# Editing a minibinder against a bacterial kinase

The target is a bacterial kinase, or possibly one domain of it.

Target sequence: MELILFIGLQASGKSSFFQRRFAPTHVLVSKDLWPNARRKEARQQRCVAEALAEGKSVVVDNTHPTREQRAPLIALGHAQGASVIGFYFSSKLSDCLTRNAKRQGRARVPEVALFATAKLLRRPCREEGFDSLYRVTLGGEGDFVVEDWKEQEDDGRR

Starting binder: DDNIRNFTKEEMADYFRRFARDYFKSKGADDDEIERRINHLWPKFQKFADFFFGEGPDYDFDDDFDWDDDDENEILLRVLKKFQ

Predicted structure:
């Protein structure tokens, strides 16, 4: 039983990666599924807890830019006996801006949201409580390259 | 590392007010409209600045902010670009 957190900018490939790798076997939880809801964080926590209690594996497809936003989900996963897994989408801001500009309708976000998320985004680390961490890079033609997490020596944000 | 150039929340707020005033003036707003627009944007800027400095509630930046005003979005984007 797995709890998977996606981490990365808007338009970094998270939703496509879910569809290609996890849709047959994992329940999707995303704040984008509730565009009109209030207290989306609390609703997300309840949906994750319910799915894990039923023995289902879960993907939470949000940006998760900071340790503070990731910590409650990591704790919830461990409290339910799940393996907590992180996927960091390493797309550059410039690439995400280009992909976002091509999006249609409500999928496109204002550039200020991308810049703000990029400013706040912190690389995950195992000390946060992830049992496994992976890096995802978009390849050509919509392919994904998935690598084991490589720890950096940047300790300024722990 | 965005800590190389230290700045305070007050410095960010001062820049925000000056840029927002100039921005709305360039759009043809008079002084009364400029003050109304800045006062309307001010609470959103404060949440934005608090989140930027890690001092506010644990908001989801994408989903807890209303991004449907193009002028407000442009002003906040310029503030972000100024303070990298």
């Amino acid at each position: 039983m797995e709890l998977i957190l996606f981490i990365g900018l808007q338009a970094s490939g998270k939703s496509s990666f879910f569809q290609r790798r996890f849709a047959p076997t994992h329940v999707l939880v995303s704040k984008d599924l509730w565009p009109n809801a209030r207290r989306k964080e609390a609703r997300q926590q309840r949906c994750v807890a319910e799915a894990l209690a039923e023995g289902k594996s879960v993907v939470v497809d949000n940006t998760h830019p900071t340790r503070e936003q990731r910590a409650p989900l990591i704790a919830l996963g461990h409290a339910q006996g799940a393996s907590v897994i992180g996927f960091y989408f390493s797309s550059k801001l410039s690439d995400c801006l280009t992909r976002n500009a091509k999006r249609q309708g409500r999928a496109r976000v204002p550039e200020v949201a991308l810049f703000a998320t990029a400013k706040l985004l912190r690389r995950p680390c195992r000390e946060e409580g992830f049992d496994s961490l992976y890096r995802v890079t978009l390849g050509g033609e919509g392919d994904f390259v998935v690598e084991d997490w490589k720890e950096q020596e940047d300790d300024g944000r722990r | 590392d965005d800590n190389i150039r230290n700045f305070t929340k007050e410095e960010m707020a001062d820049y925000f007010r000056r840029f927002a005033r100039d921005y709305f003036k360039s759009k043809g707003a008079d002084d009364d409209e400029i003050e109304r627009r800045i006062n309307h944007l001010w609470p959103k800027f404060q949440k934005f600045a608090d989140f930027f400095f890690g001092e506010g509630p644990d908001y989801d930046f994408d989903d807890d902010f209303d991004w449907d005003d193009d002028d407000e979005n442009e002003i906040l984007l310029r503030v972000l670009k100024k303070f990298q």

Structures and outcomes alike are computed, so the effects on binding, however plausible, are predictions rather than measurements.

## Phe61 to Pro

Problem: Each mutant is built on and compared with the reference, the best design so far, initially the starting binder. What happens on changing Phe61 to Pro in a binder loop?

Solution: A predicted gain makes this mutant the reference. Phe61 rests on target Ala116 and Leu120, whereas Pro61 meets target Pro65 and Thr117. Binder Asp60 also reaches target Gln69, and binder Asp62 reaches target Lys31 and Asn62. The compact, rigid proline may help the loop settle closer.

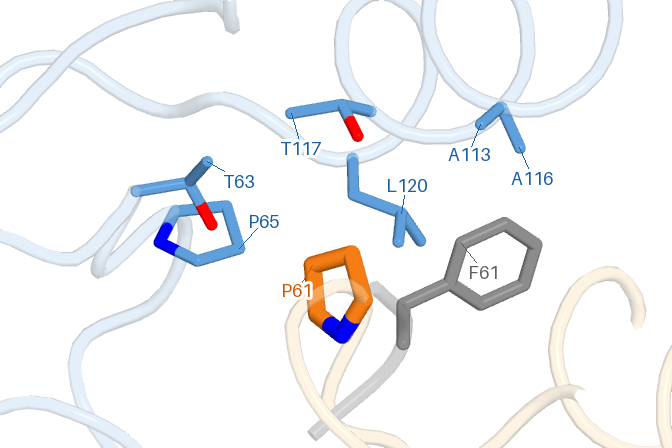
Phe61 to Pro near target Pro65, Ala116, Thr117 and Leu120, with the old side chain gray, the new orange and target residues blue. Only one of the repeated predictions is pictured each time, with dashes for its possible hydrogen bonds; the description keeps to bonds found in a majority of the models.

## Phe51 to Trp and Asp60 to Tyr

Problem: How does the binder fare with Phe51 to Trp in helix 2 and Asp60 to Tyr in the loop?

Solution: The pair is expected to hurt greatly. In the reference, Phe51 touches target Leu120 and Asp60 forms a salt bridge with target Lys31. The mutant cannot be placed reliably, so added bulk and lost charge are only possible causes.

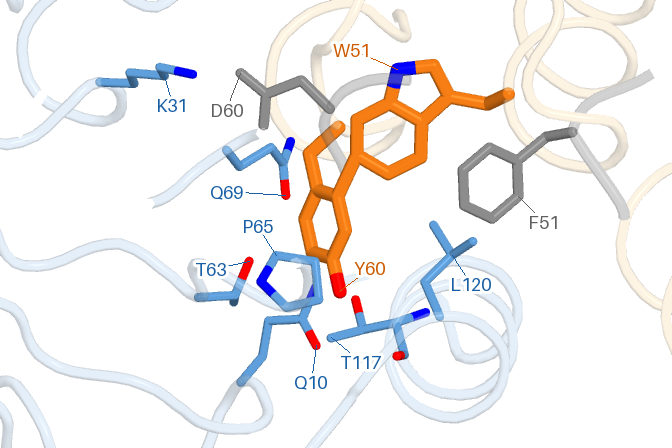
Phe51 to Trp and Asp60 to Tyr, with target Lys31, Gln69 and Leu120.

## Phe52 to Asn and Asp58 to Asn

Problem: What follows from Phe52 to Asn in helix 2 together with Asp58 to Asn in the loop?

Solution: The edits are expected to help, and both enter the reference. Binder position 52 loosens its contact with target Lys119, but position 58 goes from grazing target Gln69 to lying against target Thr66 and Leu120. Binder Tyr59 gains a hydrogen bond to the target's Ala116 backbone, and binder Asp63 a salt bridge to target Lys31. A neutral residue at 58 may sit more easily near target Glu68, though neither edit is tested alone.

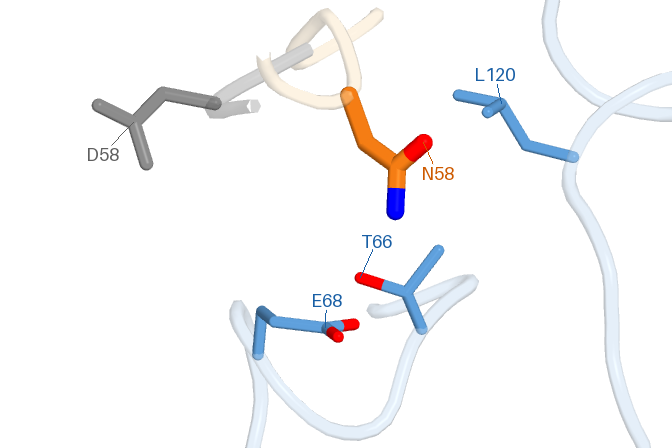
Asp58 to Asn near target Thr66, Glu68 and Leu120, with the old binder overlaid on the new pose.

## Trp67 to Phe, Leu77 to Ala and Leu80 to Met

Problem: What if Trp67 to Phe in the loop joins Leu77 to Ala and Leu80 to Met in helix 3?

Solution: The predicted loss is large. Binder Trp67 covers target Pro110, Val112 and Ala113, while Phe67 keeps only Val112. Ala77 loses that same valine and Met80 picks it up. Thinner coverage of this nonpolar patch may be responsible.

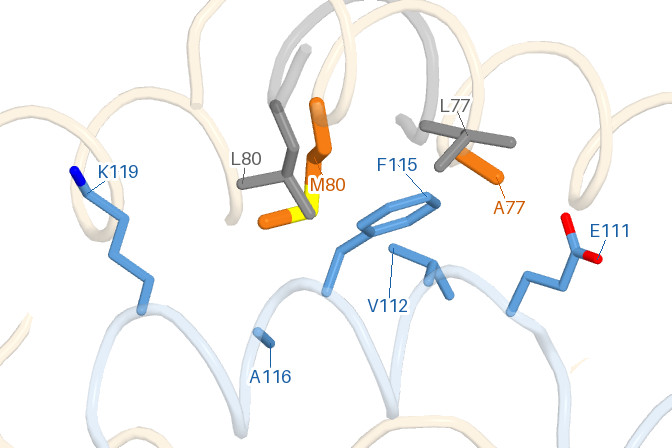
Leu77 to Ala and Leu80 to Met beside target Val112, Phe115 and Ala116.

## Leu80 to Met and Lys81 to Arg

Problem: What do Leu80 to Met and Lys81 to Arg do in helix 3?

Solution: They are expected to hurt. Both positions still touch target Phe115, but target Lys119 loses its contact with binder residue 80 and its hydrogen bond to the backbone of binder Phe83. Branched leucine may seat the helix end better than flexible methionine.

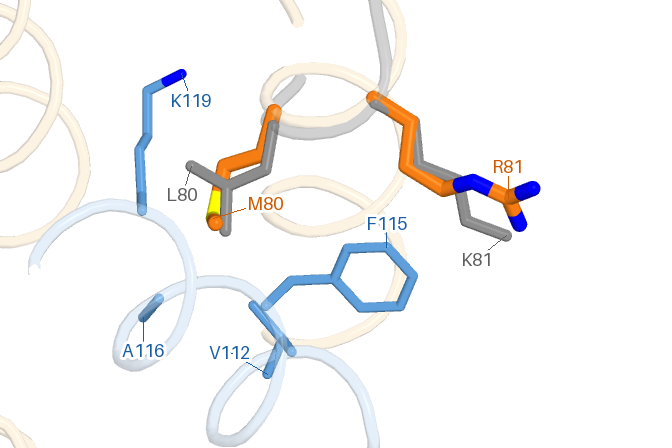
Leu80 to Met and Lys81 to Arg, with target Phe115 and Lys119.

## Lys25 to Arg and Phe48 to Leu

Problem: How do Lys25 to Arg in helix 1 and Phe48 to Leu in helix 2 compare with the reference?

Solution: They bring a predicted loss. Binder position 25 has no lasting target contact either way. Leu48 only brushes target Ala116, where Phe48 sits snugly, and binder Tyr59 loses its hold on that alanine. Leucine's shorter reach is a plausible cause.

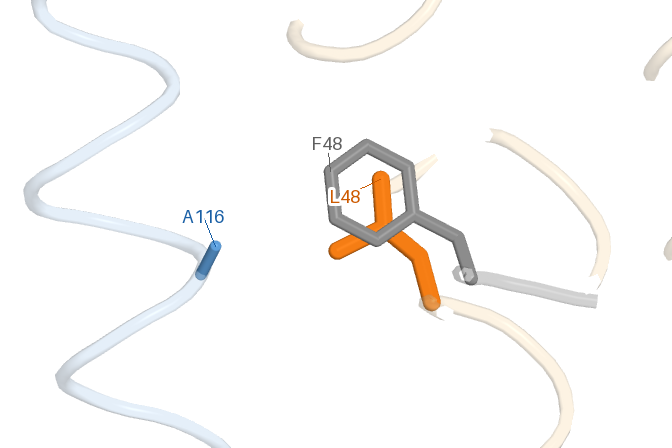
Phe48 to Leu beside target Ala116.

## Tyr59 to Phe and Leu77 to Ala

Problem: What results from Tyr59 to Phe in the loop with Leu77 to Ala in helix 3?

Solution: A large loss is predicted. Lacking the hydroxyl, binder Phe59 cannot hydrogen-bond to the target's Ala116 backbone, although its ring contacts survive. Binder Ala77 also lets go of target Glu111 and Phe115, so either edit could be responsible.

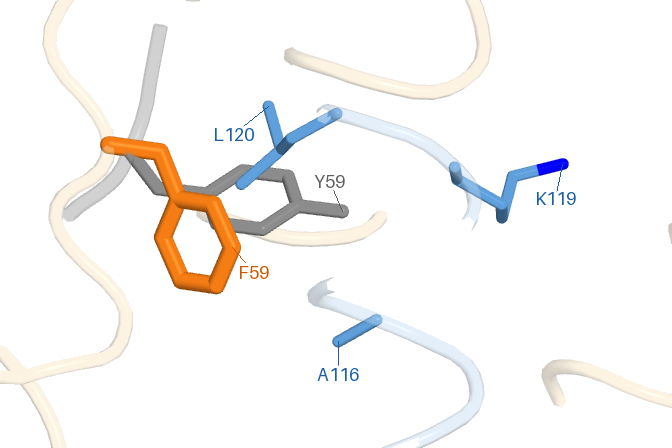
Tyr59 to Phe near target Ala116, Lys119 and Leu120.

## Leu77 to Ala

Problem: What does Leu77 to Ala do alone?

Solution: It is expected to hurt badly. Binder Ala77 keeps target Val112 and Phe115 but loses Glu111, and binder Asn58 leaves target Leu120. Among these particular neighbors, leucine's bulk may help set how the binder sits.

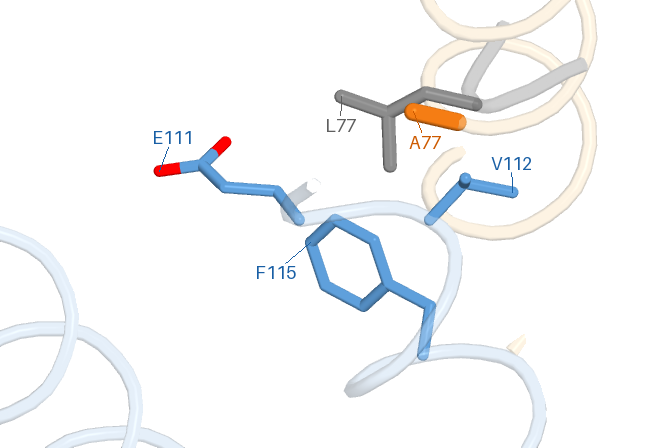
Leu77 to Ala facing target Glu111, Val112 and Phe115.

## Pro61 to Tyr

Problem: How does the binder loop respond to Pro61 to Tyr?

Solution: The result is a large predicted loss. Proline nestles against target Pro65, Thr117 and Leu120, whereas tyrosine finds no stable partner, and binder Asn58 and Tyr59 lose contacts too. Since phenylalanine also trails proline, this site seems to suit large aromatics poorly.

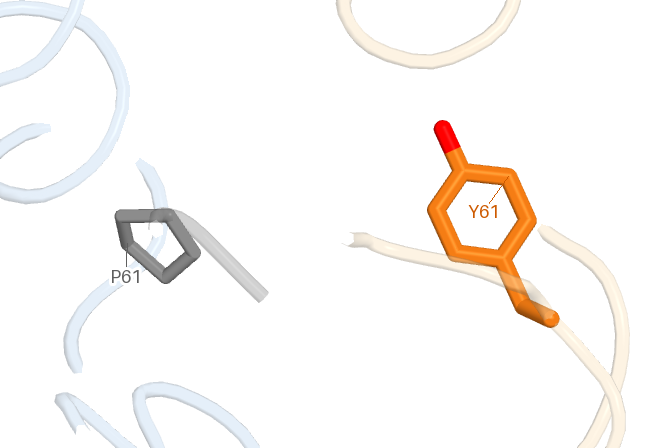
Pro61 to Tyr, with the old binder overlaid on the new pose and no target residue near enough to draw.

## Gly56 to Asp

Problem: What is the effect of Gly56 to Asp in the binder loop?

Solution: The edit is expected to hurt greatly. Neither residue touches the target steadily, yet binder Asn58 comes off target Thr66 and Leu120. The effect looks indirect: glycine may permit a bend that aspartate resists, or extra charge may disturb an already acidic loop.

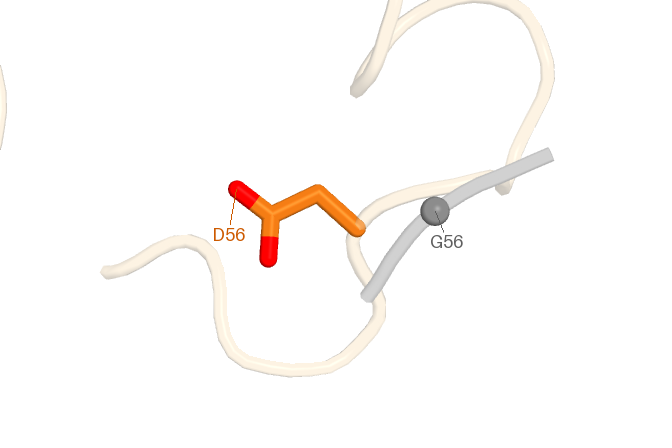
Gly56 to Asp, with no target residue near enough to draw.

## Trp67 to Phe and Leu80 to Phe

Problem: What comes of Trp67 to Phe in the loop plus Leu80 to Phe in helix 3?

Solution: Together they give a large predicted loss. Binder Phe67 retains only target Pro110, while binder residue 80 trades target Phe115, Ala116 and Lys119 for Val112. The broad ring may not fit leucine's place.

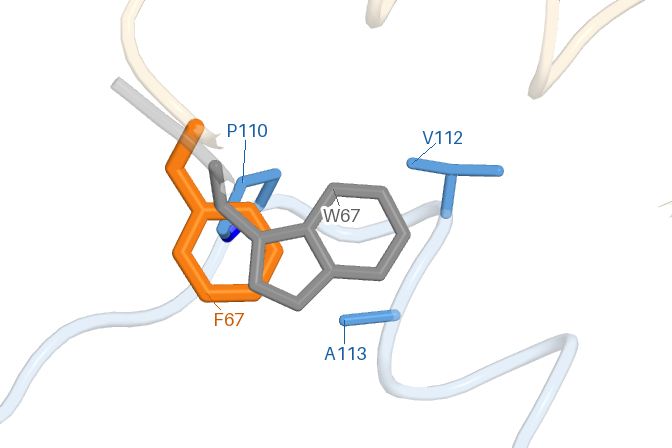
Trp67 to Phe beside target Pro110, Val112 and Ala113.

## Trp67 to Phe

Problem: How does Trp67 to Phe fare by itself?

Solution: It is expected to hurt. Phenylalanine still touches target Pro110, Val112 and Ala113, but binder Asn58 loses its packing and binder Tyr59 its hydrogen bond to target Ala116. The larger tryptophan may brace the whole loop.

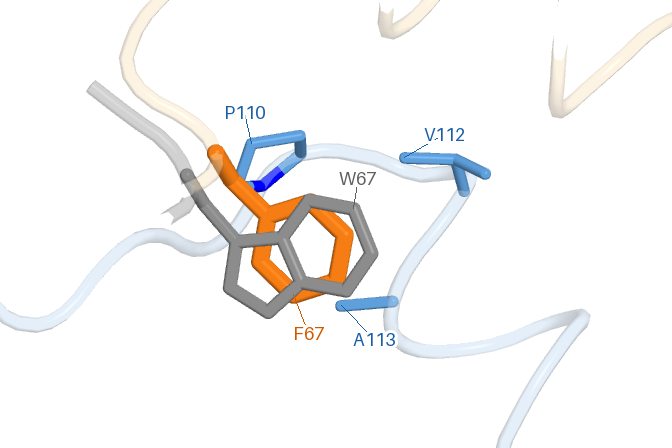
Trp67 to Phe, with target Pro110, Val112 and Ala113.

## Phe51 to Val and Trp67 to Phe

Problem: What if Phe51 to Val in helix 2 accompanies Trp67 to Phe?

Solution: A loss is predicted. Binder Val51 keeps target Leu120 but no longer reaches Lys119. The same loop contacts disappear as with Trp67 to Phe alone, suggesting that valine adds little harm.

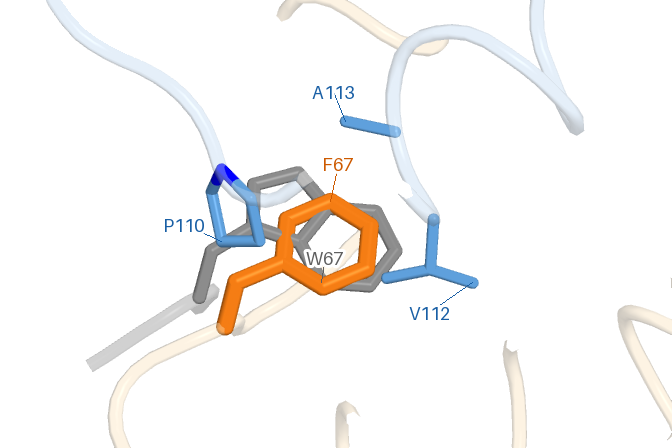
Trp67 to Phe near target Pro110, Val112 and Ala113.

## Pro61 to His and Asp62 to Thr

Problem: What happens with the adjacent loop edits Pro61 to His and Asp62 to Thr?

Solution: They are expected to hurt severely. Binder Asp62 lies against target Lys31 and Asn62 and hydrogen-bonds to both the backbone and side chain of target Thr63. Threonine merely skims target Thr63 and Gln69, and histidine gives up proline's packing. Loop shape and polar pairing probably both suffer.

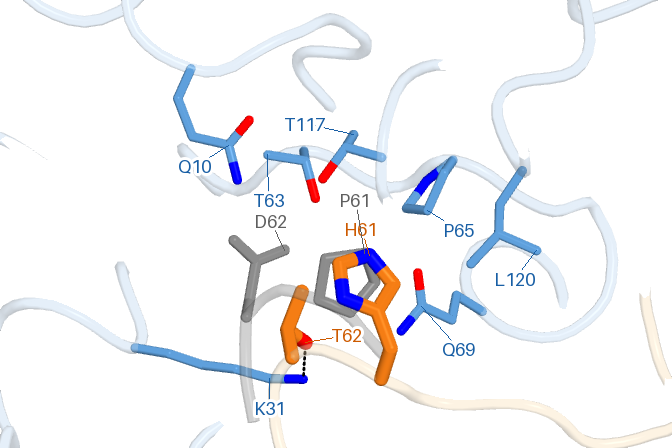
Pro61 to His and Asp62 to Thr among target Lys31, Thr63, Pro65 and Gln69.

## Leu80 to Gly and Gln84 to Glu

Problem: How do Leu80 to Gly in helix 3 and Gln84 to Glu at the binder's tail turn out?

Solution: The predicted loss is large. No trustworthy arrangement of the complex emerges, so the new contacts are unknown. Glycine removes a side chain that meets target Phe115, Ala116 and Lys119 and may weaken the helix, while Gln84 has only glancing contacts to lose.

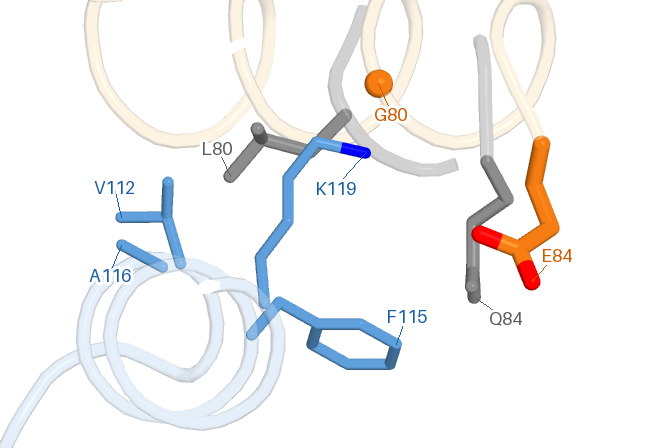
Leu80 to Gly and Gln84 to Glu near target Phe115 and Lys119, with the mutant overlaid on the reference pose.

## Asp63 to Met and Leu77 to Ala

Problem: What follows from Asp63 to Met in the loop with Leu77 to Ala in helix 3?

Solution: This pair is expected to hurt greatly. Methionine cannot replace binder Asp63's salt bridge to target Lys31. However, the mutant's placement is uncertain and Leu77 to Ala is costly alone, so methionine's share is unclear.

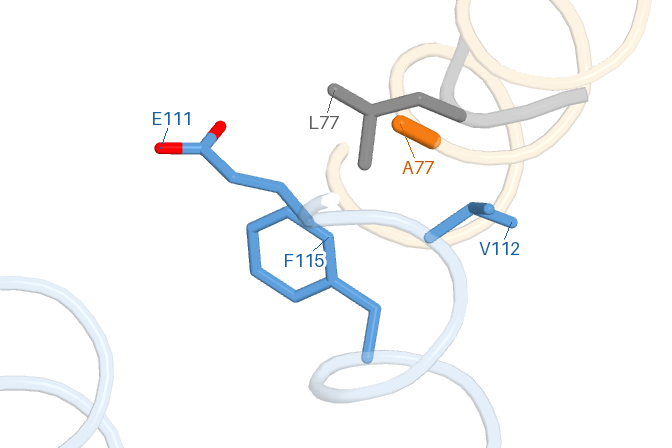
Leu77 to Ala beside target Glu111, Val112 and Phe115.

## Asn39 to Lys, Phe51 to Val and Leu77 to Ala

Problem: What results from Asn39 to Lys and Phe51 to Val in helix 2 with Leu77 to Ala in helix 3?

Solution: The combination is expected to help, and it becomes the reference. Binder Lys39 makes no lasting target contact and Val51 only grazes target Leu120, but Ala77 now keeps target Glu111, Val112 and Phe115. Binder Phe48 and Leu76 gain target Val112, and binder Asn52 hydrogen-bonds to target Lys119. Two smaller side chains may let the helices reseat together, but the contacts do not fully explain the gain, and no single edit can be credited.

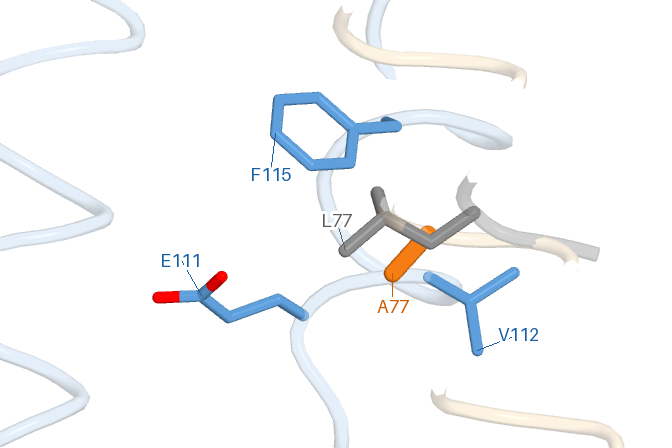
Leu77 to Ala, with target Glu111, Val112 and Phe115.

## What the predictions favor

This last mutant is the best overall, a large predicted gain over the start. It carries Asn39 to Lys, Phe51 to Val, Phe52 to Asn, Asp58 to Asn, Phe61 to Pro and Leu77 to Ala.

Final binder: DDNIRNFTKEEMADYFRRFARDYFKSKGADDDEIERRIKHLWPKFQKFADVNFGEGPNYDPDDDFDWDDDDENEILARVLKKFQ

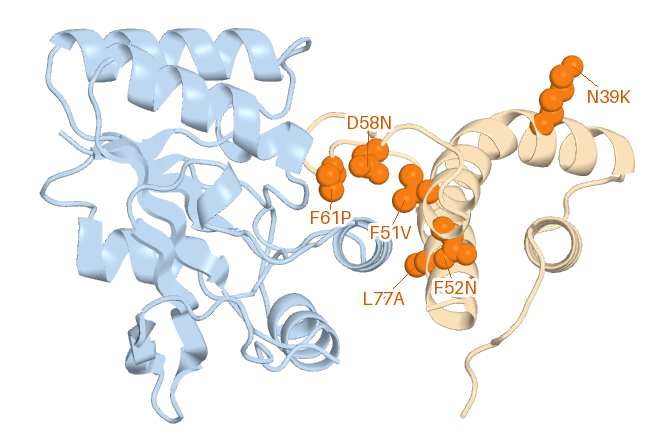
The final complex, with the target pale blue, the binder pale orange and side chains that differ from the start as orange spheres.

Against the target's polar patch around Lys31 and Thr63, the predictions favor an acidic binder loop with Asp60, Asp62 and Asp63. They also favor flexible Gly56 and compact Pro61 in that loop, alongside neutral Asn58 and a Tyr59 hydroxyl for the target's Ala116 backbone.

The target's largely nonpolar stretch from Pro110 to Leu120 is best served by aromatic binder Phe48 and Trp67 and branched Leu80. Small residues at binder positions 51 and 77 are favored only together, in the company of Lys39.

Edits to avoid include a large aromatic at binder position 61, aspartate at 56, phenylalanine at 67 and alanine at 77 on its own. Replacing Leu80 or the aspartates at 60, 62 and 63 is also expected to hurt, though that evidence comes only from combined edits.